# Side-chain swaps in a nanobody against a Moraxellaceae DUF2058 family protein

Target, a DUF2058 family protein: CIRDRASIIQMIKQHKIVDFAGDVAYQFIDENKIKKVYLSQQVYNALVTGSLVIAKDQDQYAYLPKALAEKIDQKMKGFILINNAEKNEQTTDEEDPYAVYVIPDDLMW

Starting nanobody: DVQLQESGGGLVQAGGSLRLSCAASGSASDFFYLGWWRQAPGKEREFVARIYDNGIIELADSVKGRFTISIDSAENTLALQMNRLKPEDTAVYYCFAFDDDDYWGQGTQVTVSS

Predicted complex (target, then binder):
């Protein structure tokens, strides 16, 4: 519903992390493409542990607390990326951060 | 059901300090973040500071280096330490908690005289 979509967009704008930019590279998958952002160490660590989740509003990324992101996703699909934190928890602290990547390829080339 | 109660406001001379506290009662749920907003006469309510459940802290640019937000886990209270106060910091300060619903305190007046 258009009203519900506008309400969710406002919620993301009001509650997203603002001071996220920094020097630490973080890679994630969006629509089967690898994306890279540069984050503060604190935001990077929170994404890795899963306490923050990536949301997408059109072509903009936002970083939200996990519990809020889950409630948004329950209200309407399409704003919350299926984050890589669940895959990171399958490995040790020395885990391969790229283990959850889906690398697009053409097996017929 | 959550109730927020602020304390610590008052009158202080420019350059002085105040410490605001906010106690929460009646809540069994974890908040996504806690914070402080303020509203000066004739102006819209503006963000001052917040602390997320993962420990991330954000401060408004106008208060960076002067204000500190913290949680006192022993007293289960949210605090705002305000140093080097300026007359433009004069406002009603509101405690805020968010857990999918918005919870606001009643507000406490801070007045900074020159």
């Amino acid at each position: 519903c258009i009203r519900d979509r506008a309400s969710i967009i406002q919620m993301i704008k009001q509650h997203k992390i603002v001071d996220f930019a920094g020097d630490v590279a973080y890679q994630f998958i969006d629509e089967n493409k690898i994306k890279k952002v540069y984050l503060s160490q604190q935001v990077y660590n929170a994404l890795v542990t899963g306490s923050l989740v990536i949301a997408k509003d059109q072509d903009q990324y936002a970083y939200l607390p996990k519990a809020l992101a889950e409630k948004i996703d329950q209200k309407m699909k399409g704003f919350i990326l299926i984050n890589n934190a669940e895959k990171n928890e399958q490995t040790t602290d020395e885990e391969d951060p790229y283990a959850v990547y889906v690398i697009p390829d053409d097996l017929m080339w | 059901d959550v109730q927020l109660q602020e304390s610590g406001g008052g009158l202080v001379q420019a350059g002085g300090s105040l410490r605001l506290s906010c106690a929460a009662s009646g809540s069994a749920s974890d908040f996504f973040y806690l914070g402080w907003w303020r509203q000066a006469p004739g102006k819209e309510r503006e963000f001052v500071a917040r602390i997320y459940d993962n420990g991330i802290i954000e401060l408004a640019d106008s208060v960076k280096g002067r204000f500190t937000i913290s949680i006192d886990s022993a007293e289960n209270t949210l605090a705002l330490q305000m140093n080097r106060l300026k007359p433009e910091d004069t406002a009603v300060y509101y405690c805020f908690a968010f857990d999918d619903d918005d919870y606001w305190g009643q507000g406490t007046q801070v007045t900074v005289s020159s």

The site comprised the target stretch from Q14 to D19, a patch around Q42, V43, S51 and L52, and P65 with the helical residues A67, L68 and K71. Numbering ran sequentially along each chain and followed no antibody scheme. All structures and effects described here were computed, and none came from measurement. Each variant was compared with the parent sequence, the best design up to that point.

## CDR2 and the neighbouring loops

Variant 1 combined R50N, N54M and E58Y in CDR2. R50 had hydrogen-bonded to the target backbone at Q14 and K16, and N54 to target S51. E58 had lain against target I17 and V18, bonding to the V18 and D19 backbone. The variant was predicted to bind worse. It had no reliable pose, so lost backbone bonds were only a possible cause.

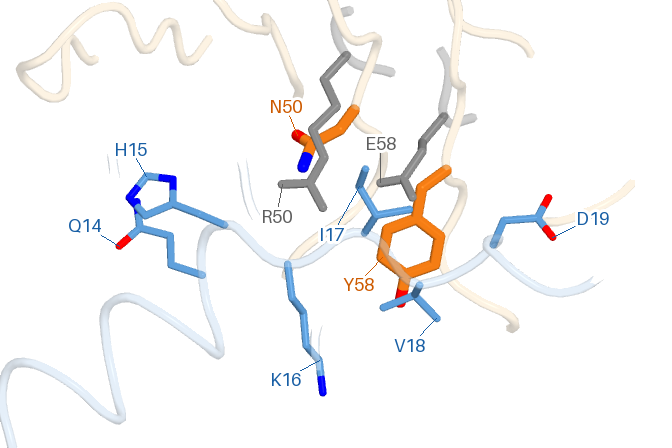
E58Y and R50N beside target Q14 to D19, with old side chains gray, new ones orange and target residues blue. Throughout, dashed lines are the polar contacts of just the one model drawn; the description keeps to bonds found in a majority of the models.

Variant 2 carried Y52F, at a CDR2 tyrosine that rested on target I17 and P65 and hydrogen-bonded to the H15 and K16 backbone. Predicted to bind better, it became the parent sequence. F52 kept both nonpolar contacts without the bonds, suggesting that the ring mattered and the hydroxyl did not repay the cost of leaving water.

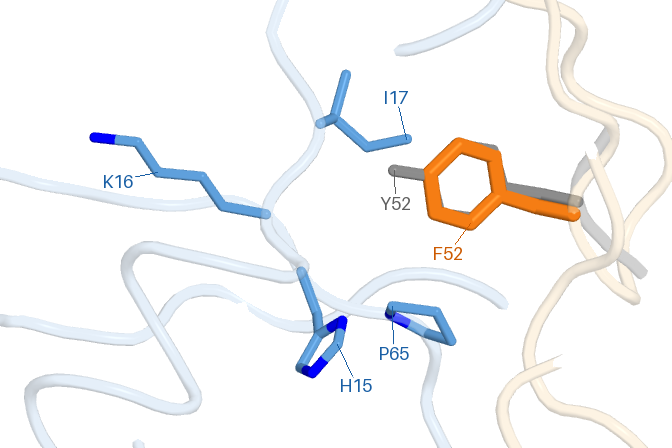
Y52F with target H15, K16, I17 and P65.

Variant 3 made the swaps F32Y, F52I and D99E, one in each CDR. F32 had contacted target A67, L68 and K71, F52 had covered I17 and P65, and D99 had grazed K71. Predicted binding was far worse, and no dependable pose emerged. Isoleucine may have been a poor substitute for the flat ring at 52, but the three effects could not be separated.

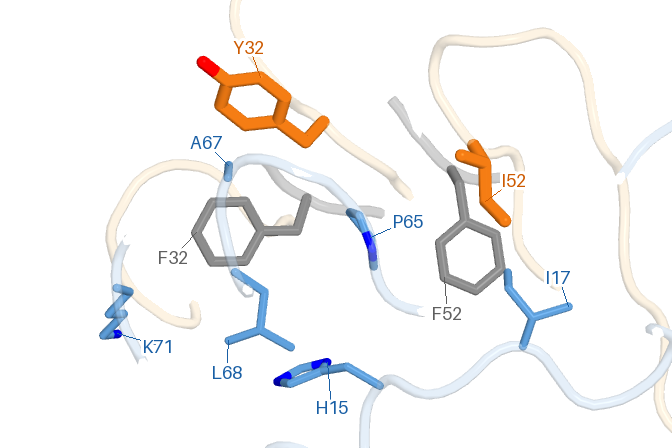
F32Y and F52I near target I17, P65, A67, L68 and K71.

In variant 4, D53N neutralised a CDR2 aspartate that only brushed target P65. This design was predicted to bind worse. N53 made no lasting target contact, and binder N54 stopped packing against target S51, so the aspartate may have helped to shape the loop.

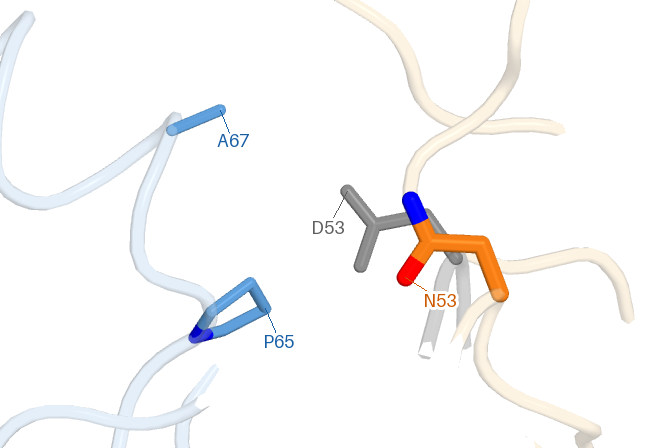
D53N near target P65 and A67.

## CDR1 and the surface around target H15

Variant 5 introduced Y33K in CDR1, where the tyrosine had both leaned on and hydrogen-bonded to target H15. The prediction was for worse binding. K33 kept both interactions and reached the target Q14 backbone, while binder F96 and F98 gained contacts with target H15 and M11, respectively. However, R50 lost its bond to the target K16 backbone, perhaps because a second positive charge nearby disturbed it.

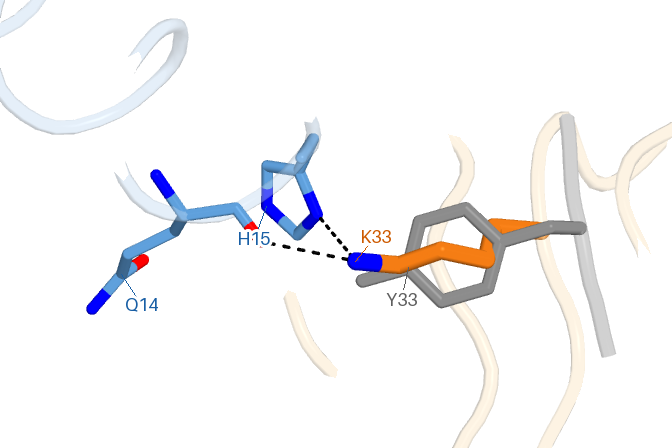
Y33K with target Q14 and H15.

F32R, in variant 6, replaced the ring lying against target A67, L68 and K71. It was predicted to bind far worse and could not be placed reliably. A positive side chain probably suited neither the nonpolar helix surface nor the nearby lysine.

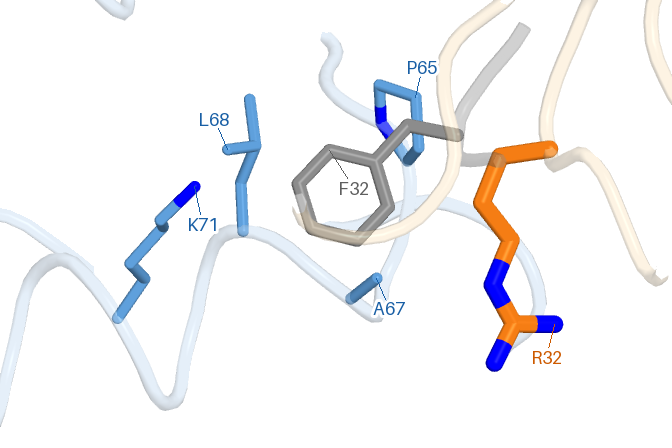
F32R facing target P65, A67, L68 and K71.

Variant 7, Y33F, removed only the hydroxyl from the tyrosine bonded to target H15. Binding was predicted to be far worse, with no trustworthy pose. Unlike the hydroxyl at 52, this one appeared important, probably through its bond to the histidine.

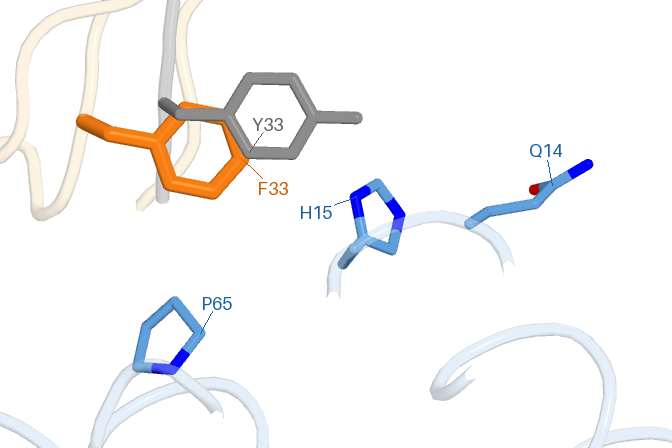
Y33F near target Q14, H15 and P65.

Variant 8 combined Y33G, I57A and D102I. Y33 had held target H15, I57 in CDR2 had skimmed target Q42, and D102 in CDR3 had lacked a stable partner. The combination was predicted to bind far worse and gave no clear pose. Losing the tyrosine was a plausible cause, given the single swaps at 33, although the other changes may have contributed.

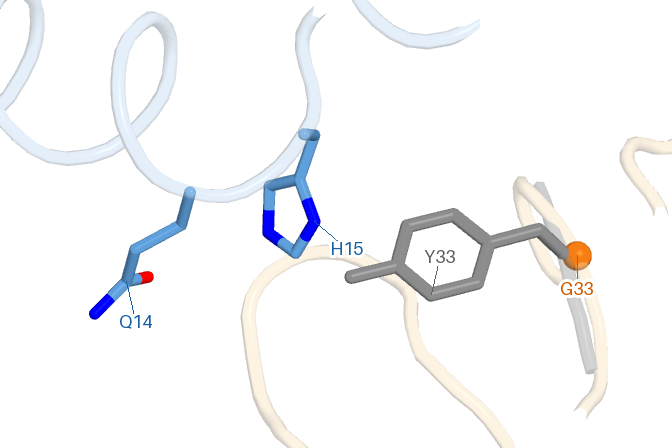
Y33G beside target Q14 and H15.

Variant 9 carried R50Q, F52M and F98Q. R50 had bonded to the target K16 backbone, F52 had met target I17 and P65, and F98 in CDR3 had touched target H15 and L68. Far worse binding was predicted. The pose was uncertain, but removing two rings and a backbone bond together may have left too little to anchor the nanobody.

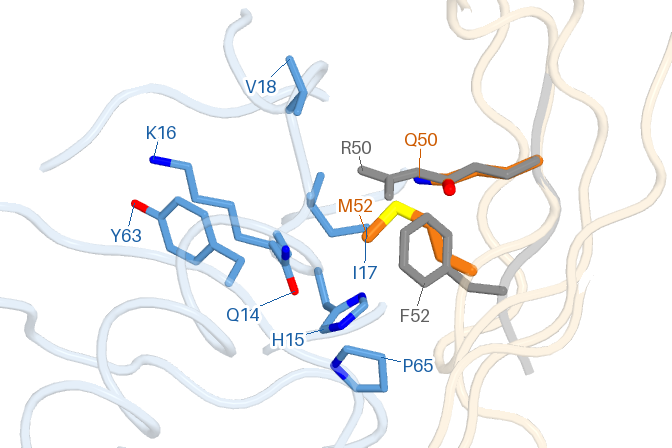
R50Q and F52M, laid onto the parent's pose, near target Q14 to V18, Y63 and P65.

## The CDR3 periphery

In variant 10, D101N altered a CDR3 residue with no persistent target contact. The variant was predicted to bind better, and the swap was carried forward alongside Y52F. N101 made no persistent contact either, so the contacts did not explain the gain.

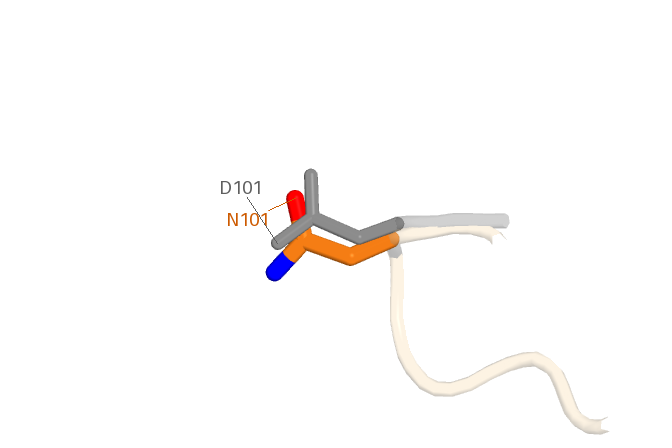
D101N, with no target residue close enough to be drawn.

## CDR2 against target I17, Q42 and L52

Variant 11 introduced N54F, where the asparagine had touched and hydrogen-bonded to target S51. It was predicted to bind worse. F54 reached target A46 and L52, but the nanobody shifted: F32 left target A67, L68 and K71 for S51 and L52, and F98 met target P65. The larger ring apparently could not fit without disturbing the rest of this interface.

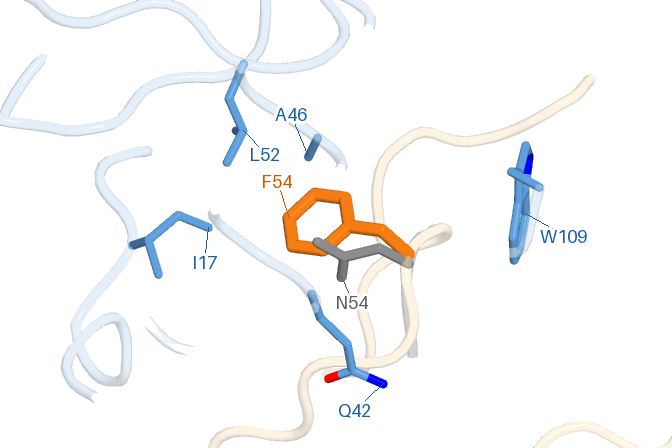
N54F near target I17, Q42, A46 and L52, with the old binder laid onto the new pose.

Variant 12 joined N54F to I56L and E58D. In the parent sequence, N54 engaged target S51, and I56 lay against target I17, Q42 and L52. E58 ran along target I17 to D19, bonding to the backbone but bringing its charge close to that of D19. This variant was predicted to bind better, and all three swaps were kept.

F54 now covered target A46, S51 and L52, while L56 met Q42 and V43. The shorter D58 retained the bonds to the target V18 and D19 backbone without the close approach of like charges. Binder Y33, W37 and F47 gained contacts with target P65, Q14 and V18, respectively, although F32 lost target L68 and K71, and D100 lost a salt bridge to target K75. Since N54F alone had been unfavourable, the other swaps probably made room for the ring, eased repulsion, or both.

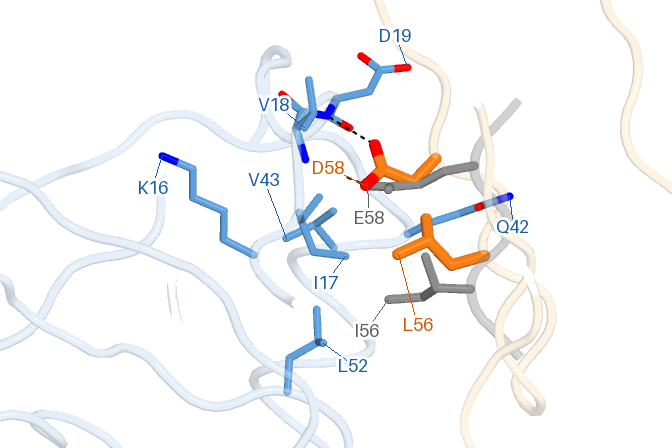
E58D and I56L with target K16 to D19, Q42, V43 and L52.

Variant 13 comprised F54K, L56M and F98L. F54 had occupied the target A46, S51 and L52 patch, L56 had touched Q42 and V43, and F98 had spanned H15, P65, A67 and L68. The design was predicted to bind far worse. M56 added target I17 and L52, but K54 hardly reached S51 and L98 retained only H15. Lost aromatic packing at either or both positions probably outweighed the additions.

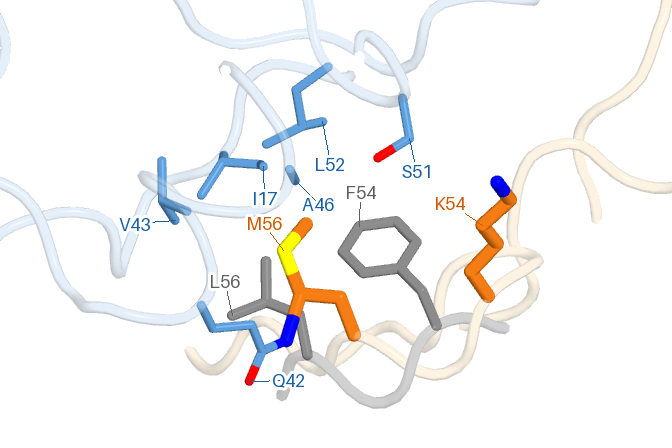
L56M and F54K beside target I17, Q42, V43, A46, S51 and L52.

With F52Y, variant 14 restored the hydroxyl to the ring on target I17 and P65. Predicted binding became far worse. Y52 touched only I17 and did not recover its original hydrogen bonds, while R50 lost a bond to the target H15 backbone. As in variant 2, the position seemed to prefer a wholly nonpolar ring.

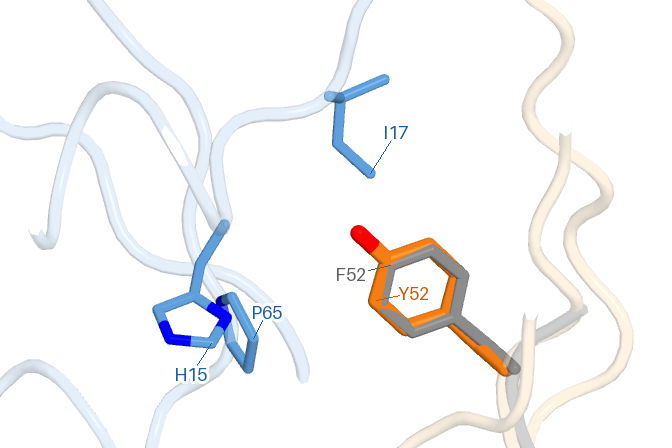
F52Y with target H15, I17 and P65.

Variant 15, L56Y, enlarged the side chain resting on target Q42 and V43. It was predicted to bind worse. Y56 kept those contacts, added target I17 and bonded to the D19 backbone, but binder D58 now sat close to the negative charge of D19. That repulsion may have cost more than the new contacts returned.

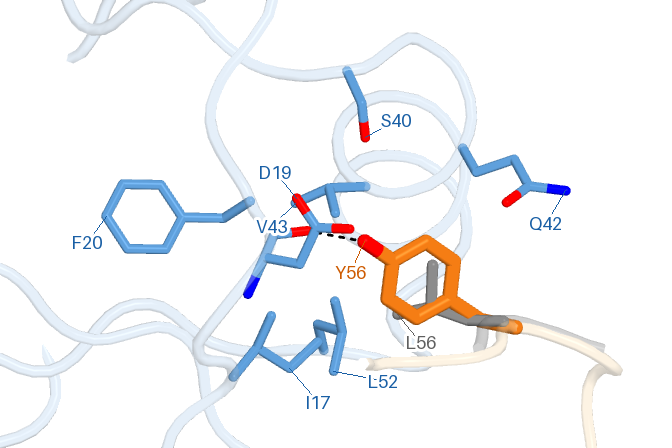
L56Y among target I17, D19, Q42, V43 and L52.

## CDR1 and CDR3 at target A67 and K71

Variant 16 combined A28V and F32H in CDR1 with D100E in CDR3. A28 had made no regular target contact, F32 touched only target A67, and the D100 backbone bonded to target K71. Better binding was predicted, and the swaps were retained. V28 still had no partner, H32 kept A67, and E100 preserved the K71 bond while also reaching A67. L56 gained target I17, whereas Y33 and F98 lost target P65. The longer glutamate may have improved the fit against the helix, but no swap was tested alone.

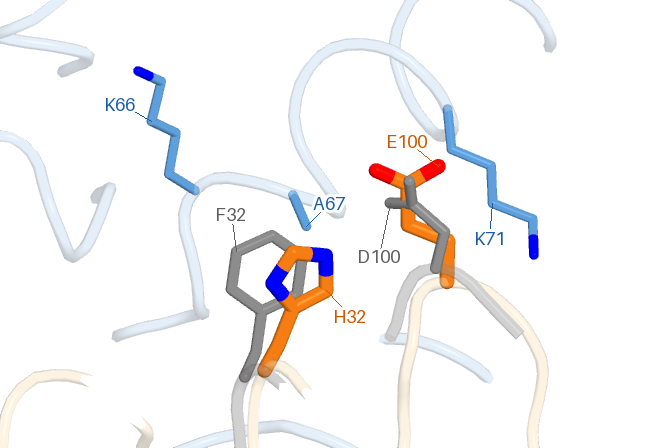
D100E and F32H near target K66, A67 and K71.

## The whole interface

Variant 16 was the best design overall, carrying A28V, F32H, Y52F, N54F, I56L, E58D, D100E and D101N. It was predicted to bind far better than the starting nanobody, and its interface was modelled with confidence.

Final sequence: DVQLQESGGGLVQAGGSLRLSCAASGSVSDFHYLGWWRQAPGKEREFVARIFDFGLIDLADSVKGRFTISIDSAENTLALQMNRLKPEDTAVYYCFAFDENDYWGQGTQVTVSS

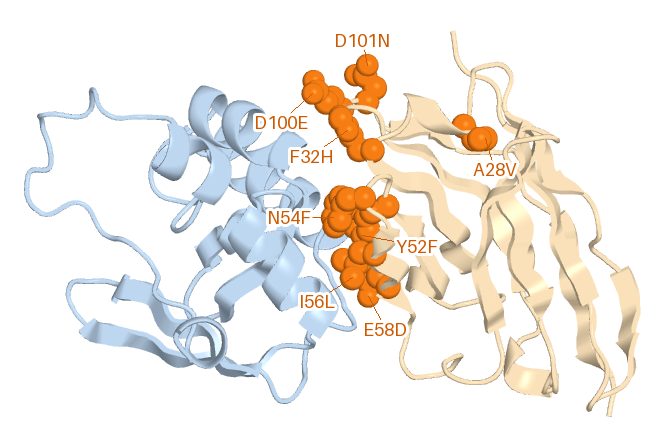
The final complex, with the target pale blue, the binder pale orange and side chains that differ from the start as orange spheres.

The predictions favoured polar partners for the target's Q14 to D19 stretch: a tyrosine at binder position 33 for H15, with R50 and a short acid at 58 bonding to the backbone. Framework K64 formed a salt bridge with target D19 but was never varied. Nonpolar packing came from F52 on target I17 and P65, L56 on I17, Q42 and V43, and F98 on H15 and L68. F54 covered target A46, S51 and L52, but was favoured only together with L56 and D58. The preferences at 50, 58 and 98 were less certain because they rested on combined swaps.

The predictions argued against removing the hydroxyl at 33, adding one at 52, and placing positive charge at 32, 33 or possibly 54. They also disfavoured asparagine at 53, tyrosine at 56 and, more tentatively, an acid crowding target D19. Extra contacts alone did not ensure better predicted binding, particularly when a neighbouring backbone bond was lost.